# Editing a helical minibinder against a Salinicoccus general stress protein

A tyrosine, with an aspartate beside it, stands at one edge of a mostly helical site on this general stress protein from Salinicoccus. Elsewhere the surface mixes lysines with patches of valine, isoleucine and leucine. The sequence used may be just one domain of the protein.

Target: MKPFIRLYKDQDVFQQAVDTLINNDVNRSDIYILSYDYDYTKEIVSKMGINTAGVIEMGVKESIKATLEDKDTTMRKQFQDFGFSEDEAERYATSSNEGETVLIVTNNTDLEKYLD

Starting binder, 93 residues: MTKEEKKEIKKLKKEIKKLAKEAEKLLKELAKLLKHPNAEDAYRIMHPHPHGKVVNAAYSDDIKHLEKVVKHLKKDIEELKEMIEEEKAENAQ

The two are predicted to dock like this:
């Protein structure tokens, strides 16, 4: 089943979205940040206790090898491992590389009602 | 929650912190050994992961979940050590 996804240009809006989900009983273990801004990723993971999507499905060795070949390959494969199509993974990886912060939520449905 | 369960949770969280520190150290070491234009990007993508497991574990009292985190970190460390040894062998040529 394909997870819920949102992309944010503004990191404060991303953080507000995560706060809203947590306040509506979404499990932190089901919430993921994906971003090329590694300082912000580390900050948010530390502050909010959510996951980064870096190694969940592929493991560390495969992730490193894929990134050495093409830095966007790991991002695309991570989106595909979440269940997104090849075309969706390409678009989302491109948006991430252009500075957008990605929110992914697994194991939940109908989250649109909580987010603007 | 029993006193025994609290003790086991504390033990697992302590082990997770130890393993995460080792994984971070190994990631940094590997990044320095990699002779590749994308080595920094590989480090950036992976760098938050071990610390993220520590923080995620801090919010859990589920012993089975904490044991899975330990298992995953140990596998990551094993893989990182393998990659480091491979890079050292290649660089020695």
């Amino acid at each position: 089943m394909k997870p819920f996804i949102r992309l944010y240009k503004d990191q404060d809006v991303f953080q507000q979205a995560v706060d809203t989900l947590i306040n509506n009983d979404v499990n932190r273990s089901d919430i993921y940040i994906l971003s090329y801004d590694y300082d912000y990723t580390k900050e948010i993971v530390s502050k909010m206790g959510i996951n980064t999507a870096g190694v969940i499905e592929m493991g560390v060795k495969e992730s490193i090898k894929a990134t050495l070949e093409d830095k966007d390959t790991t991002m695309r494969k991570q989106f595909q491992d979440f269940g997104f199509s090849e075309d969706e993974a390409e678009r989302y990886a491109t948006s991430s590389n252009e500075g957008e912060t990605v929110l992914i939520v697994t194991n939940n449905t109908d989250l649109e009602k909580y987010l603007d | 929650m029993t006193k025994e369960e609290k003790k086991e949770i504390k033990k697992l969280k302590k082990e997770i912190k130890k393993l995460a520190k080792e994984a971070e150290k190994l990631l940094k070491e590997l990044a320095k050994l990699l002779k590749h234009p994308n080595a920094e990007d590989a480090y950036r993508i992976m760098h938050p992961h071990p610390h993220g497991k520590v923080v995620n574990a801090a919010y859990s009292d589920d012993i089975k979940h904490l044991e899975k985190v330990v298992k995953h970190l140990k596998k990551d460390i094993e893989e990182l050590k393998e990659m480091i040894e491979e890079e050292k062998a290649e660089n020695a040529q």

The structures and outcomes here are all model predictions, untested by experiment.

The binder's second helix lay across the site. The loop before it met target Thr67 and Leu68, and the third helix met target Val60 and Lys61. A script chose pairs of binder edits, and each design was compared with the baseline, the best design up to that point.

## Design 1: positions 76 and 79

With glutamate in place of Asp76 and tyrosine in place of Glu79, the design came out behind in the prediction. Glu76 gave up the packing on target Val60. Tyr79 reached target Met58 and kept a hydrogen bond to the Val60 backbone, but lost the one to Lys61. The binder shifted, and its loop lost its hydrogen bonds to target Leu68.

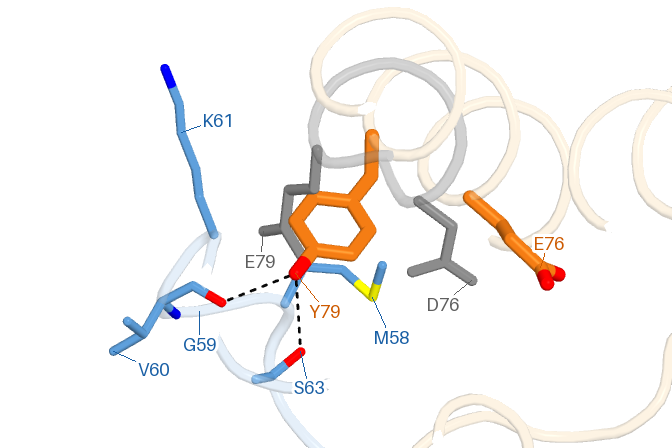
Glu76 and Tyr79 near target Met58, Val60 and Lys61, with old side chains gray, new ones orange and target residues blue. Dashes in these pictures mark polar contacts in a single prediction; some don't hold up in repeat predictions, and the text doesn't count them.

## Design 2: positions 48 and 79

Serine in place of Pro48 and lysine in place of Glu79 came out far behind in the prediction. No reliable binding arrangement emerged. Pro48 had rested on target Thr41 and Lys42, and Glu79 against target Lys61, where a second positive charge may have been unwelcome.

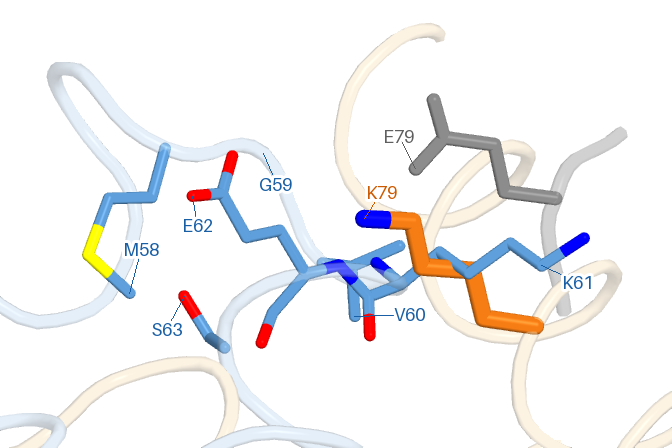
Lys79 overlaid on the earlier pose, near target Val60 and Lys61.

## Design 3: positions 48 and 53

Isoleucine in place of Pro48, with glutamine in place of Lys53, came out ahead in the prediction and became the baseline. Ile48 kept proline's contacts with target Thr41 and Lys42 and added Val45 and Thr52. Gln53 only grazed target Asn51 and Ile56, where lysine had made no lasting contact. A branched hydrophobic side chain filling that patch seems the likelier cause, though neither edit was tried alone.

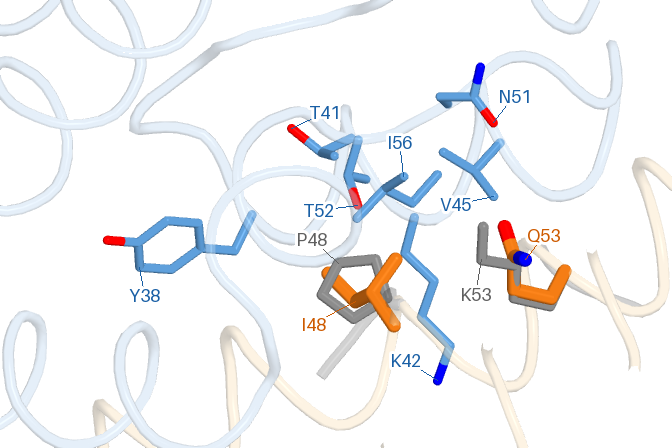
Ile48 and Gln53 with target Thr41, Lys42, Val45, Asn51, Thr52 and Ile56.

## Design 4: positions 36 and 46

Asparagine in place of His36 and glutamate in place of Met46 came out ahead in the prediction, and both were carried forward. In the baseline His36 had simply leaned on target Leu68; Asn36 also hydrogen-bonded to its backbone. Glu46 lost methionine's contact with target Val55, but still packed on Val60 and Ile64 and formed a hydrogen bond to Ser63. Glutamate's greasy stem and polar tip plausibly suited this mixed surface.

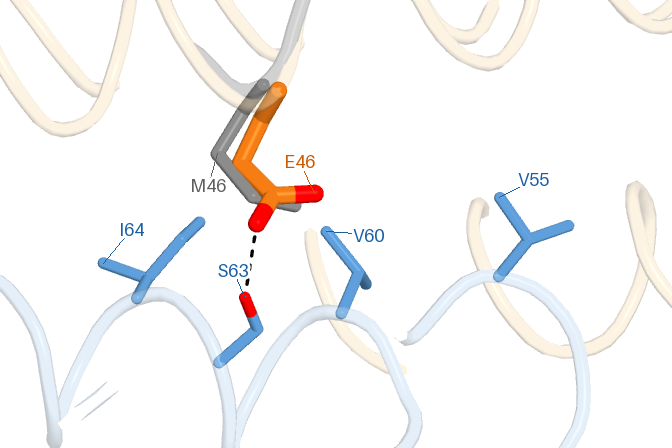
Glu46 with target Val55, Val60, Ser63 and Ile64.

## Design 5: positions 44 and 45

Proline in place of Arg44 and tyrosine in place of Ile45 left the design far behind in the prediction. Both original residues had packed on target Tyr38, with the arginine also salt-bridged to Asp39 and the isoleucine touching Thr67. Neither replacement held a contact, and the binder moved. Proline may also have distorted the helix.

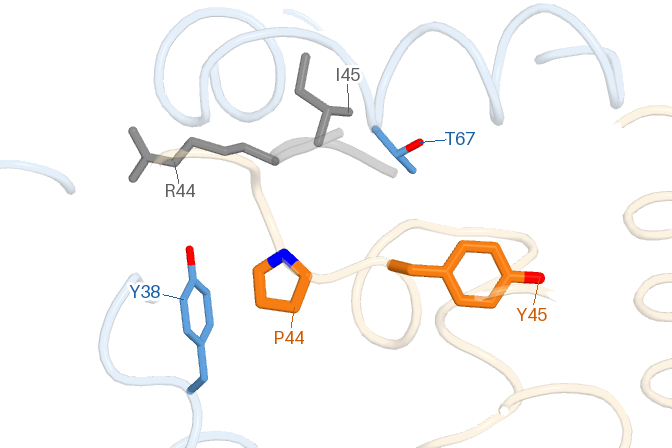
Pro44 and Tyr45 near target Tyr38 and Thr67, with the old binder overlaid on the new pose.

## Design 6: positions 44 and 52

The design with phenylalanine in place of Arg44 and methionine in place of Gly52 came out far behind in the prediction. It could not be placed confidently on the target. Phenylalanine cannot pair with target Asp39, and since Gly52 already brushed target Val45, methionine may have lacked room.

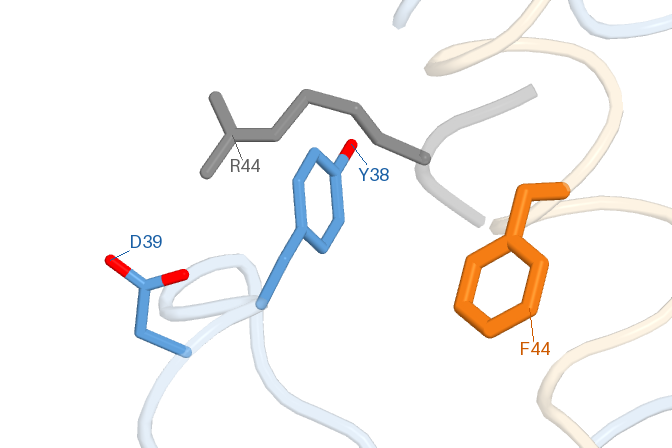
Phe44 overlaid on the earlier pose, beside target Tyr38 and Asp39.

## Design 7: positions 41 and 45

Serine in place of Asp41, together with methionine in place of Ile45, came out far behind in the prediction. The salt bridge to target Lys71 disappeared, and Ser41 merely skimmed Tyr38. Met45 stayed on target Tyr38 and traded Thr67 for Tyr36, Met75 and Gln78. That wider reach apparently did not compensate.

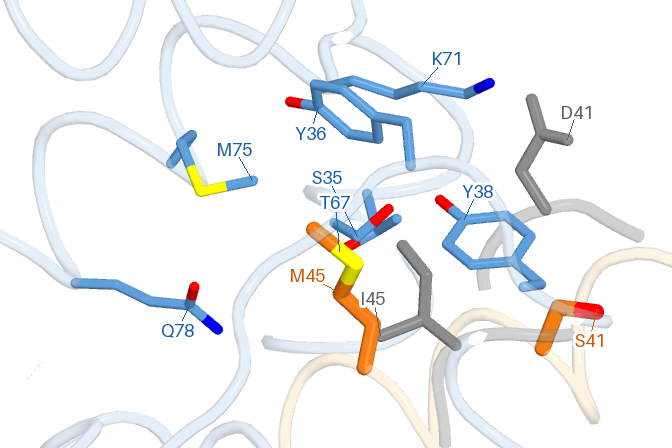
Ser41 and Met45 with target Tyr36, Tyr38, Thr67, Lys71, Met75 and Gln78.

## Design 8: positions 46 and 52

With aspartate in place of Glu46 and glutamate in place of Gly52, the design came out far behind in the prediction. No dependable pose was found. The shorter acid may have been unable to cover target Val60 and Ile64 while reaching Ser63, and Glu52 would have brought bulk and charge next to target Val45.

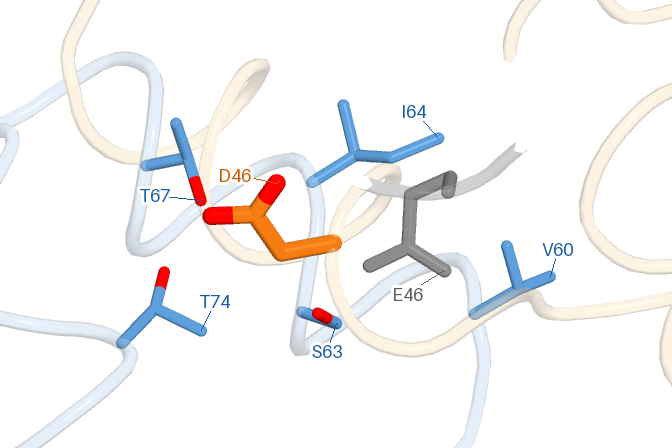
Asp46 overlaid on the earlier pose, near target Val60, Ser63 and Ile64.

## Design 9: positions 49 and 65

Tyrosine in place of His49 and arginine in place of His65 came out far behind in the prediction. His49 had packed on target Val55, and His65 had hydrogen-bonded to target Ser29. Neither larger side chain found a steady partner. The binder shifted, and its Asn56 also lost a hydrogen bond to Ser29.

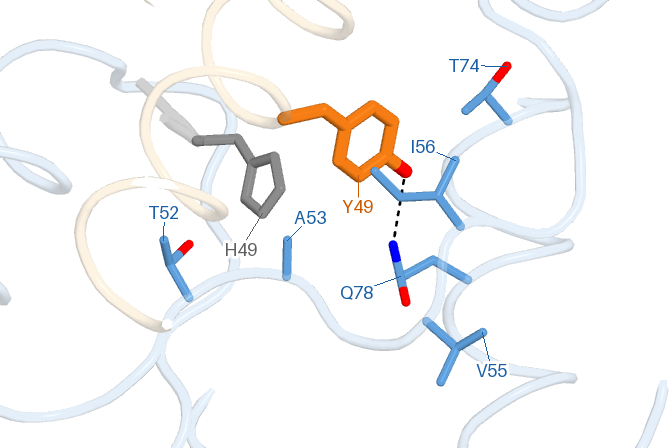
Tyr49 near target Thr52, Val55 and Ile56.

## Design 10: positions 36 and 76

Aspartate in place of Asn36 and tryptophan in place of Asp76 came out about level in the prediction, so the baseline stayed. Asp36 still touched target Leu68 but, lacking an amide donor, lost the backbone hydrogen bond. Trp76 packed on target Val60, as aspartate had. Either both edits mattered little or their effects cancelled.

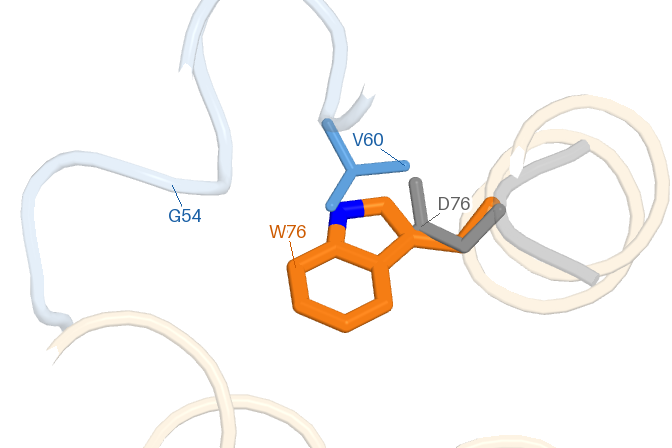
Trp76 with target Gly54 and Val60.

## Design 11: positions 38 and 55

Phenylalanine in place of Asn38 and asparagine in place of Val55 put the design far behind in the prediction. Its position on the target was uncertain. Asn38 had hydrogen-bonded to the backbone of target Thr67 and Leu68, which a phenyl ring cannot do. The binder's Val55 had made a compact nonpolar fit against target Ser46 and Gly49.

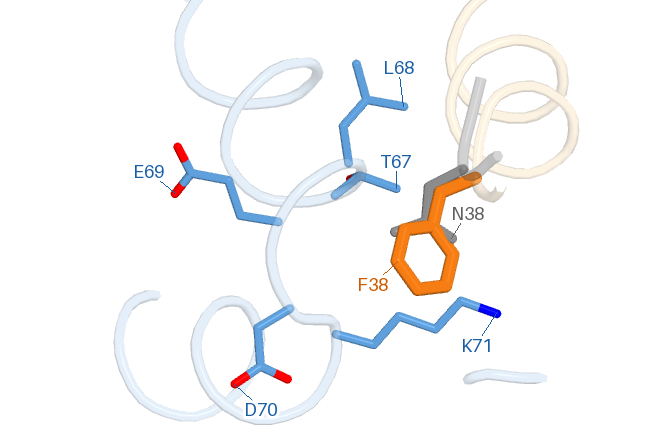
Phe38 near target Thr67, Leu68 and Lys71.

## Design 12: positions 44 and 79

Given tyrosine in place of Arg44 and glutamine in place of Glu79, the design came out far behind in the prediction. Gln79 preserved glutamate's contacts with target Val60 and Lys61. Tyr44 packed on target Tyr38 but offered Asp39 no salt bridge. That points toward the missing arginine, although losing the negative charge near Lys61 could also have counted.

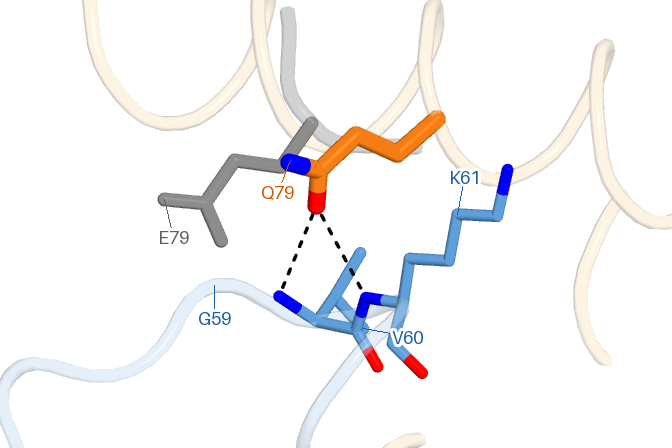
Gln79 with target Gly59, Val60 and Lys61.

## Design 13: positions 41 and 48

Tryptophan in place of Asp41 and serine in place of Ile48 came out far behind in the prediction. Trp41 lay against target Tyr36, Thr67 and Lys71, without the charge pairing. Where isoleucine had covered target Thr41, Lys42 and Val45, the small serine only brushed Thr41 and Thr52. The binder's Arg44 also lost its bridge to target Asp39.

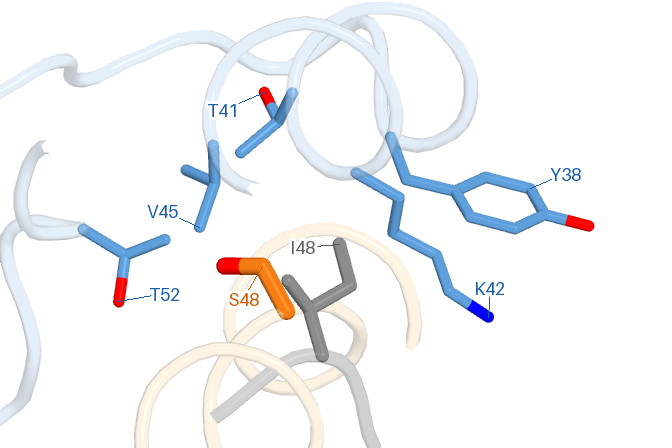
Ser48 with target Thr41, Lys42, Val45 and Thr52.

## Design 14: positions 36 and 86

With leucine in place of Asn36 and aspartate in place of Glu86, the design fell far behind in the prediction. Leu36 lost the hydrogen bond to target Leu68 and scarcely touched it, while Asp86 no longer reached target Lys61. The binder shifted and its Asn38 lost its backbone bonds, perhaps because two separate anchors had loosened together.

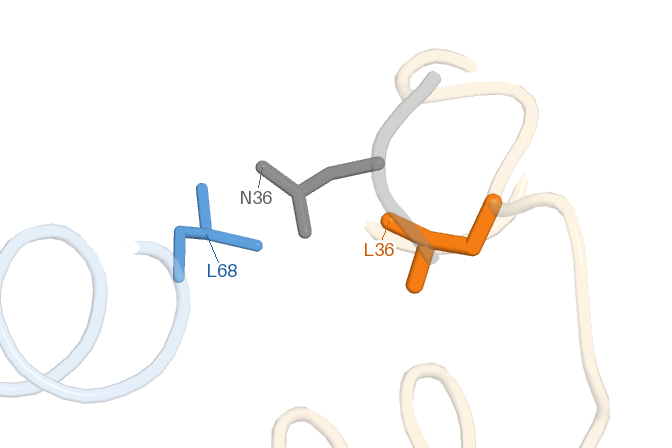
Leu36 beside target Leu68.

## Design 15: positions 41 and 59

Tyrosine in place of Asp41 and glutamine in place of Tyr59 came out far behind in the prediction. Tyr41 hydrogen-bonded to target Tyr36 and packed nearby, but the salt bridges to target Lys71 and Asp39 were both gone. Gln59 stayed on target Arg28 and Gly49, lost Met48, and moved its backbone hydrogen bond from Lys47 to Gly49. Again, new packing seemed a poor exchange for paired charges.

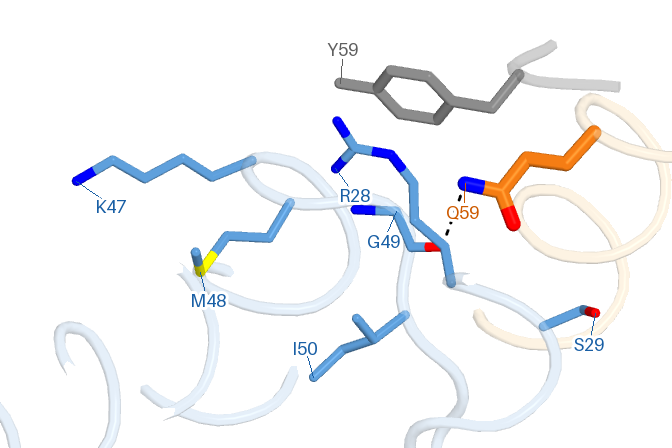
Gln59 with target Arg28, Lys47, Met48 and Gly49.

## Design 16: positions 42 and 53

The design carrying asparagine in place of Ala42 and lysine in place of Gln53 came out far behind in the prediction. It had no well-defined pose. Lys53 had been tolerated in the starting binder, so suspicion falls on Asn42, which may have been too large for alanine's spot against target Thr67.

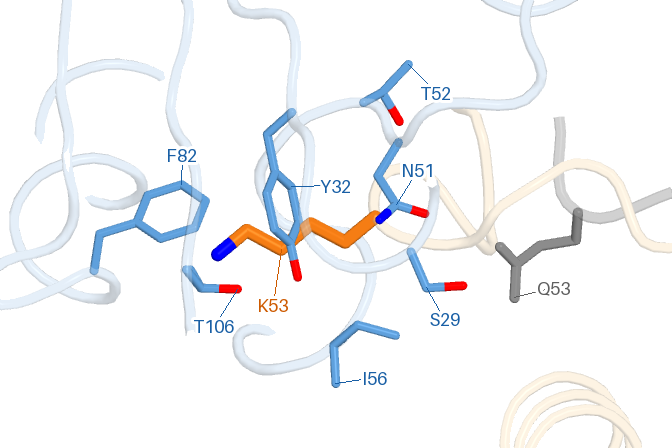
Lys53 overlaid on the earlier pose, near target Asn51, Thr52 and Ile56.

## Design 17: positions 49 and 50

Tyrosine in place of His49 and phenylalanine in place of Pro50 came out ahead in the prediction, giving a new baseline. Tyr49 left target Val55 and only grazed Thr52 and Ile56. Phe50 lightly touched target Val60, where proline had held no contact, and the binder's Asp41 gained a hydrogen bond to target Tyr38. These modest contacts do not readily explain the gain; removing a helical proline may have helped. Tyr49 was also in design 9, so the accompanying edit made the difference between them.

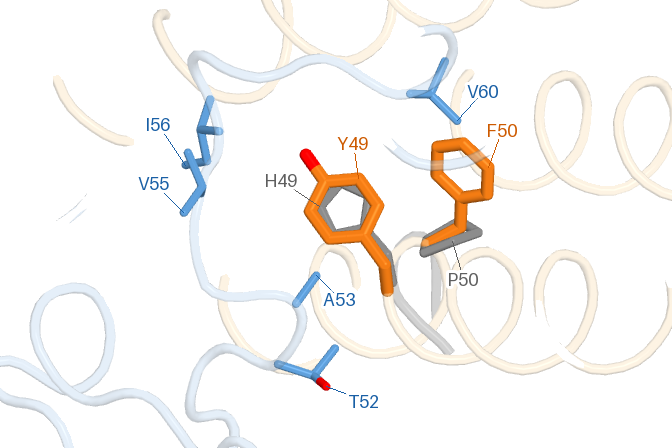
Tyr49 and Phe50 with target Thr52, Val55, Ile56 and Val60.

## Design 18: positions 46 and 80

Leucine in place of Glu46 and asparagine in place of Leu80 came out behind in the prediction. Leu46 packed on target Val55, Val60 and Ile64 but could not hydrogen-bond to Ser63. Asn80 made only glancing contact with target Val60, which leucine had covered. Each edit arguably put the less suitable chemistry in its place.

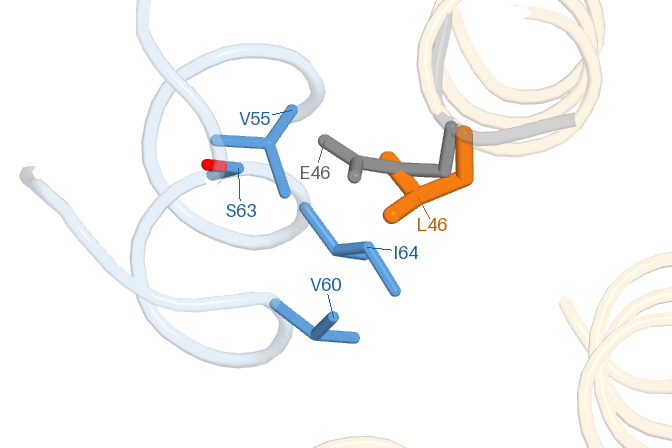
Leu46 with target Val55, Val60, Ser63 and Ile64.

## Design 19: positions 44 and 55

With lysine in place of Arg44 and serine in place of Val55, the design came out behind in the prediction. Lys44 kept the charge and the packing on target Tyr38, yet missed Asp39, perhaps for want of arginine's broad, forked tip. Ser55 hydrogen-bonded to the backbone of target Val45 and Ser46 but gave up valine's packing on Gly49.

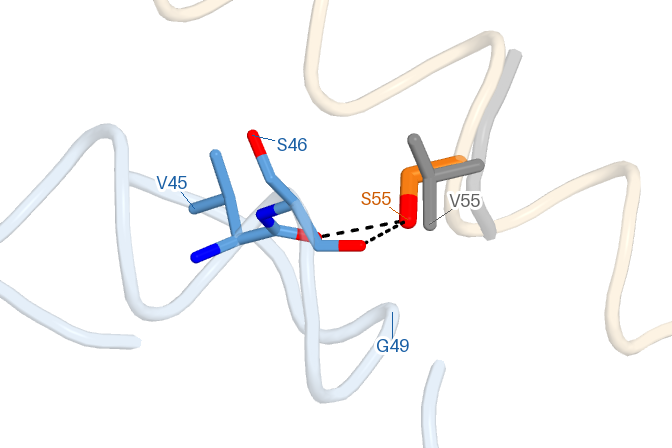
Ser55 with target Val45, Ser46 and Gly49.

## The final design

Design 17 was the best overall, far ahead of the start in the prediction and with a confidently modelled interface. It carried Asn36, Glu46, Ile48, Tyr49, Phe50 and Gln53.

Final binder: MTKEEKKEIKKLKKEIKKLAKEAEKLLKELAKLLKNPNAEDAYRIEHIYFHGQVVNAAYSDDIKHLEKVVKHLKKDIEELKEMIEEEKAENAQ

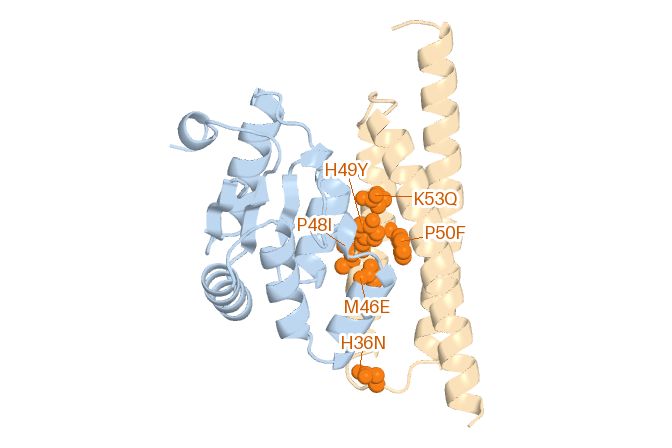
The final complex, with the target pale blue, the binder pale orange and side chains that differ from the start as orange spheres.

## What this target wants

Because edits came in pairs, preferences at single positions remain inferences. Around target Tyr38, the predictions favored complementary charges: binder Arg44 for target Asp39 and binder Asp41 for target Lys71, with Ile45 packing on the ring. Every design that replaced either charged residue fell behind.

Along the rest of the second helix, they favored a branched hydrophobe at 48 against target Thr41 and Lys42, and glutamate at 46 to span target Val60, Ile64 and Ser63. Binder Val55 and Tyr59 covered the region around target Gly49, and the aromatic pair at 49 and 50 helped despite little direct contact.

At the edges, the favored loop used asparagines at 36 and 38 to bond to the backbone around target Leu68. The third helix offered Leu80 and Met83 to target Val60 and Ile64 respectively, and glutamates at 79, 82 and 86 to Lys61.

The predictions argued against enlarging Ala42 or Gly52, putting serine at 48, shortening the acids at 46 or 86, and trading a salt bridge for aromatic bulk.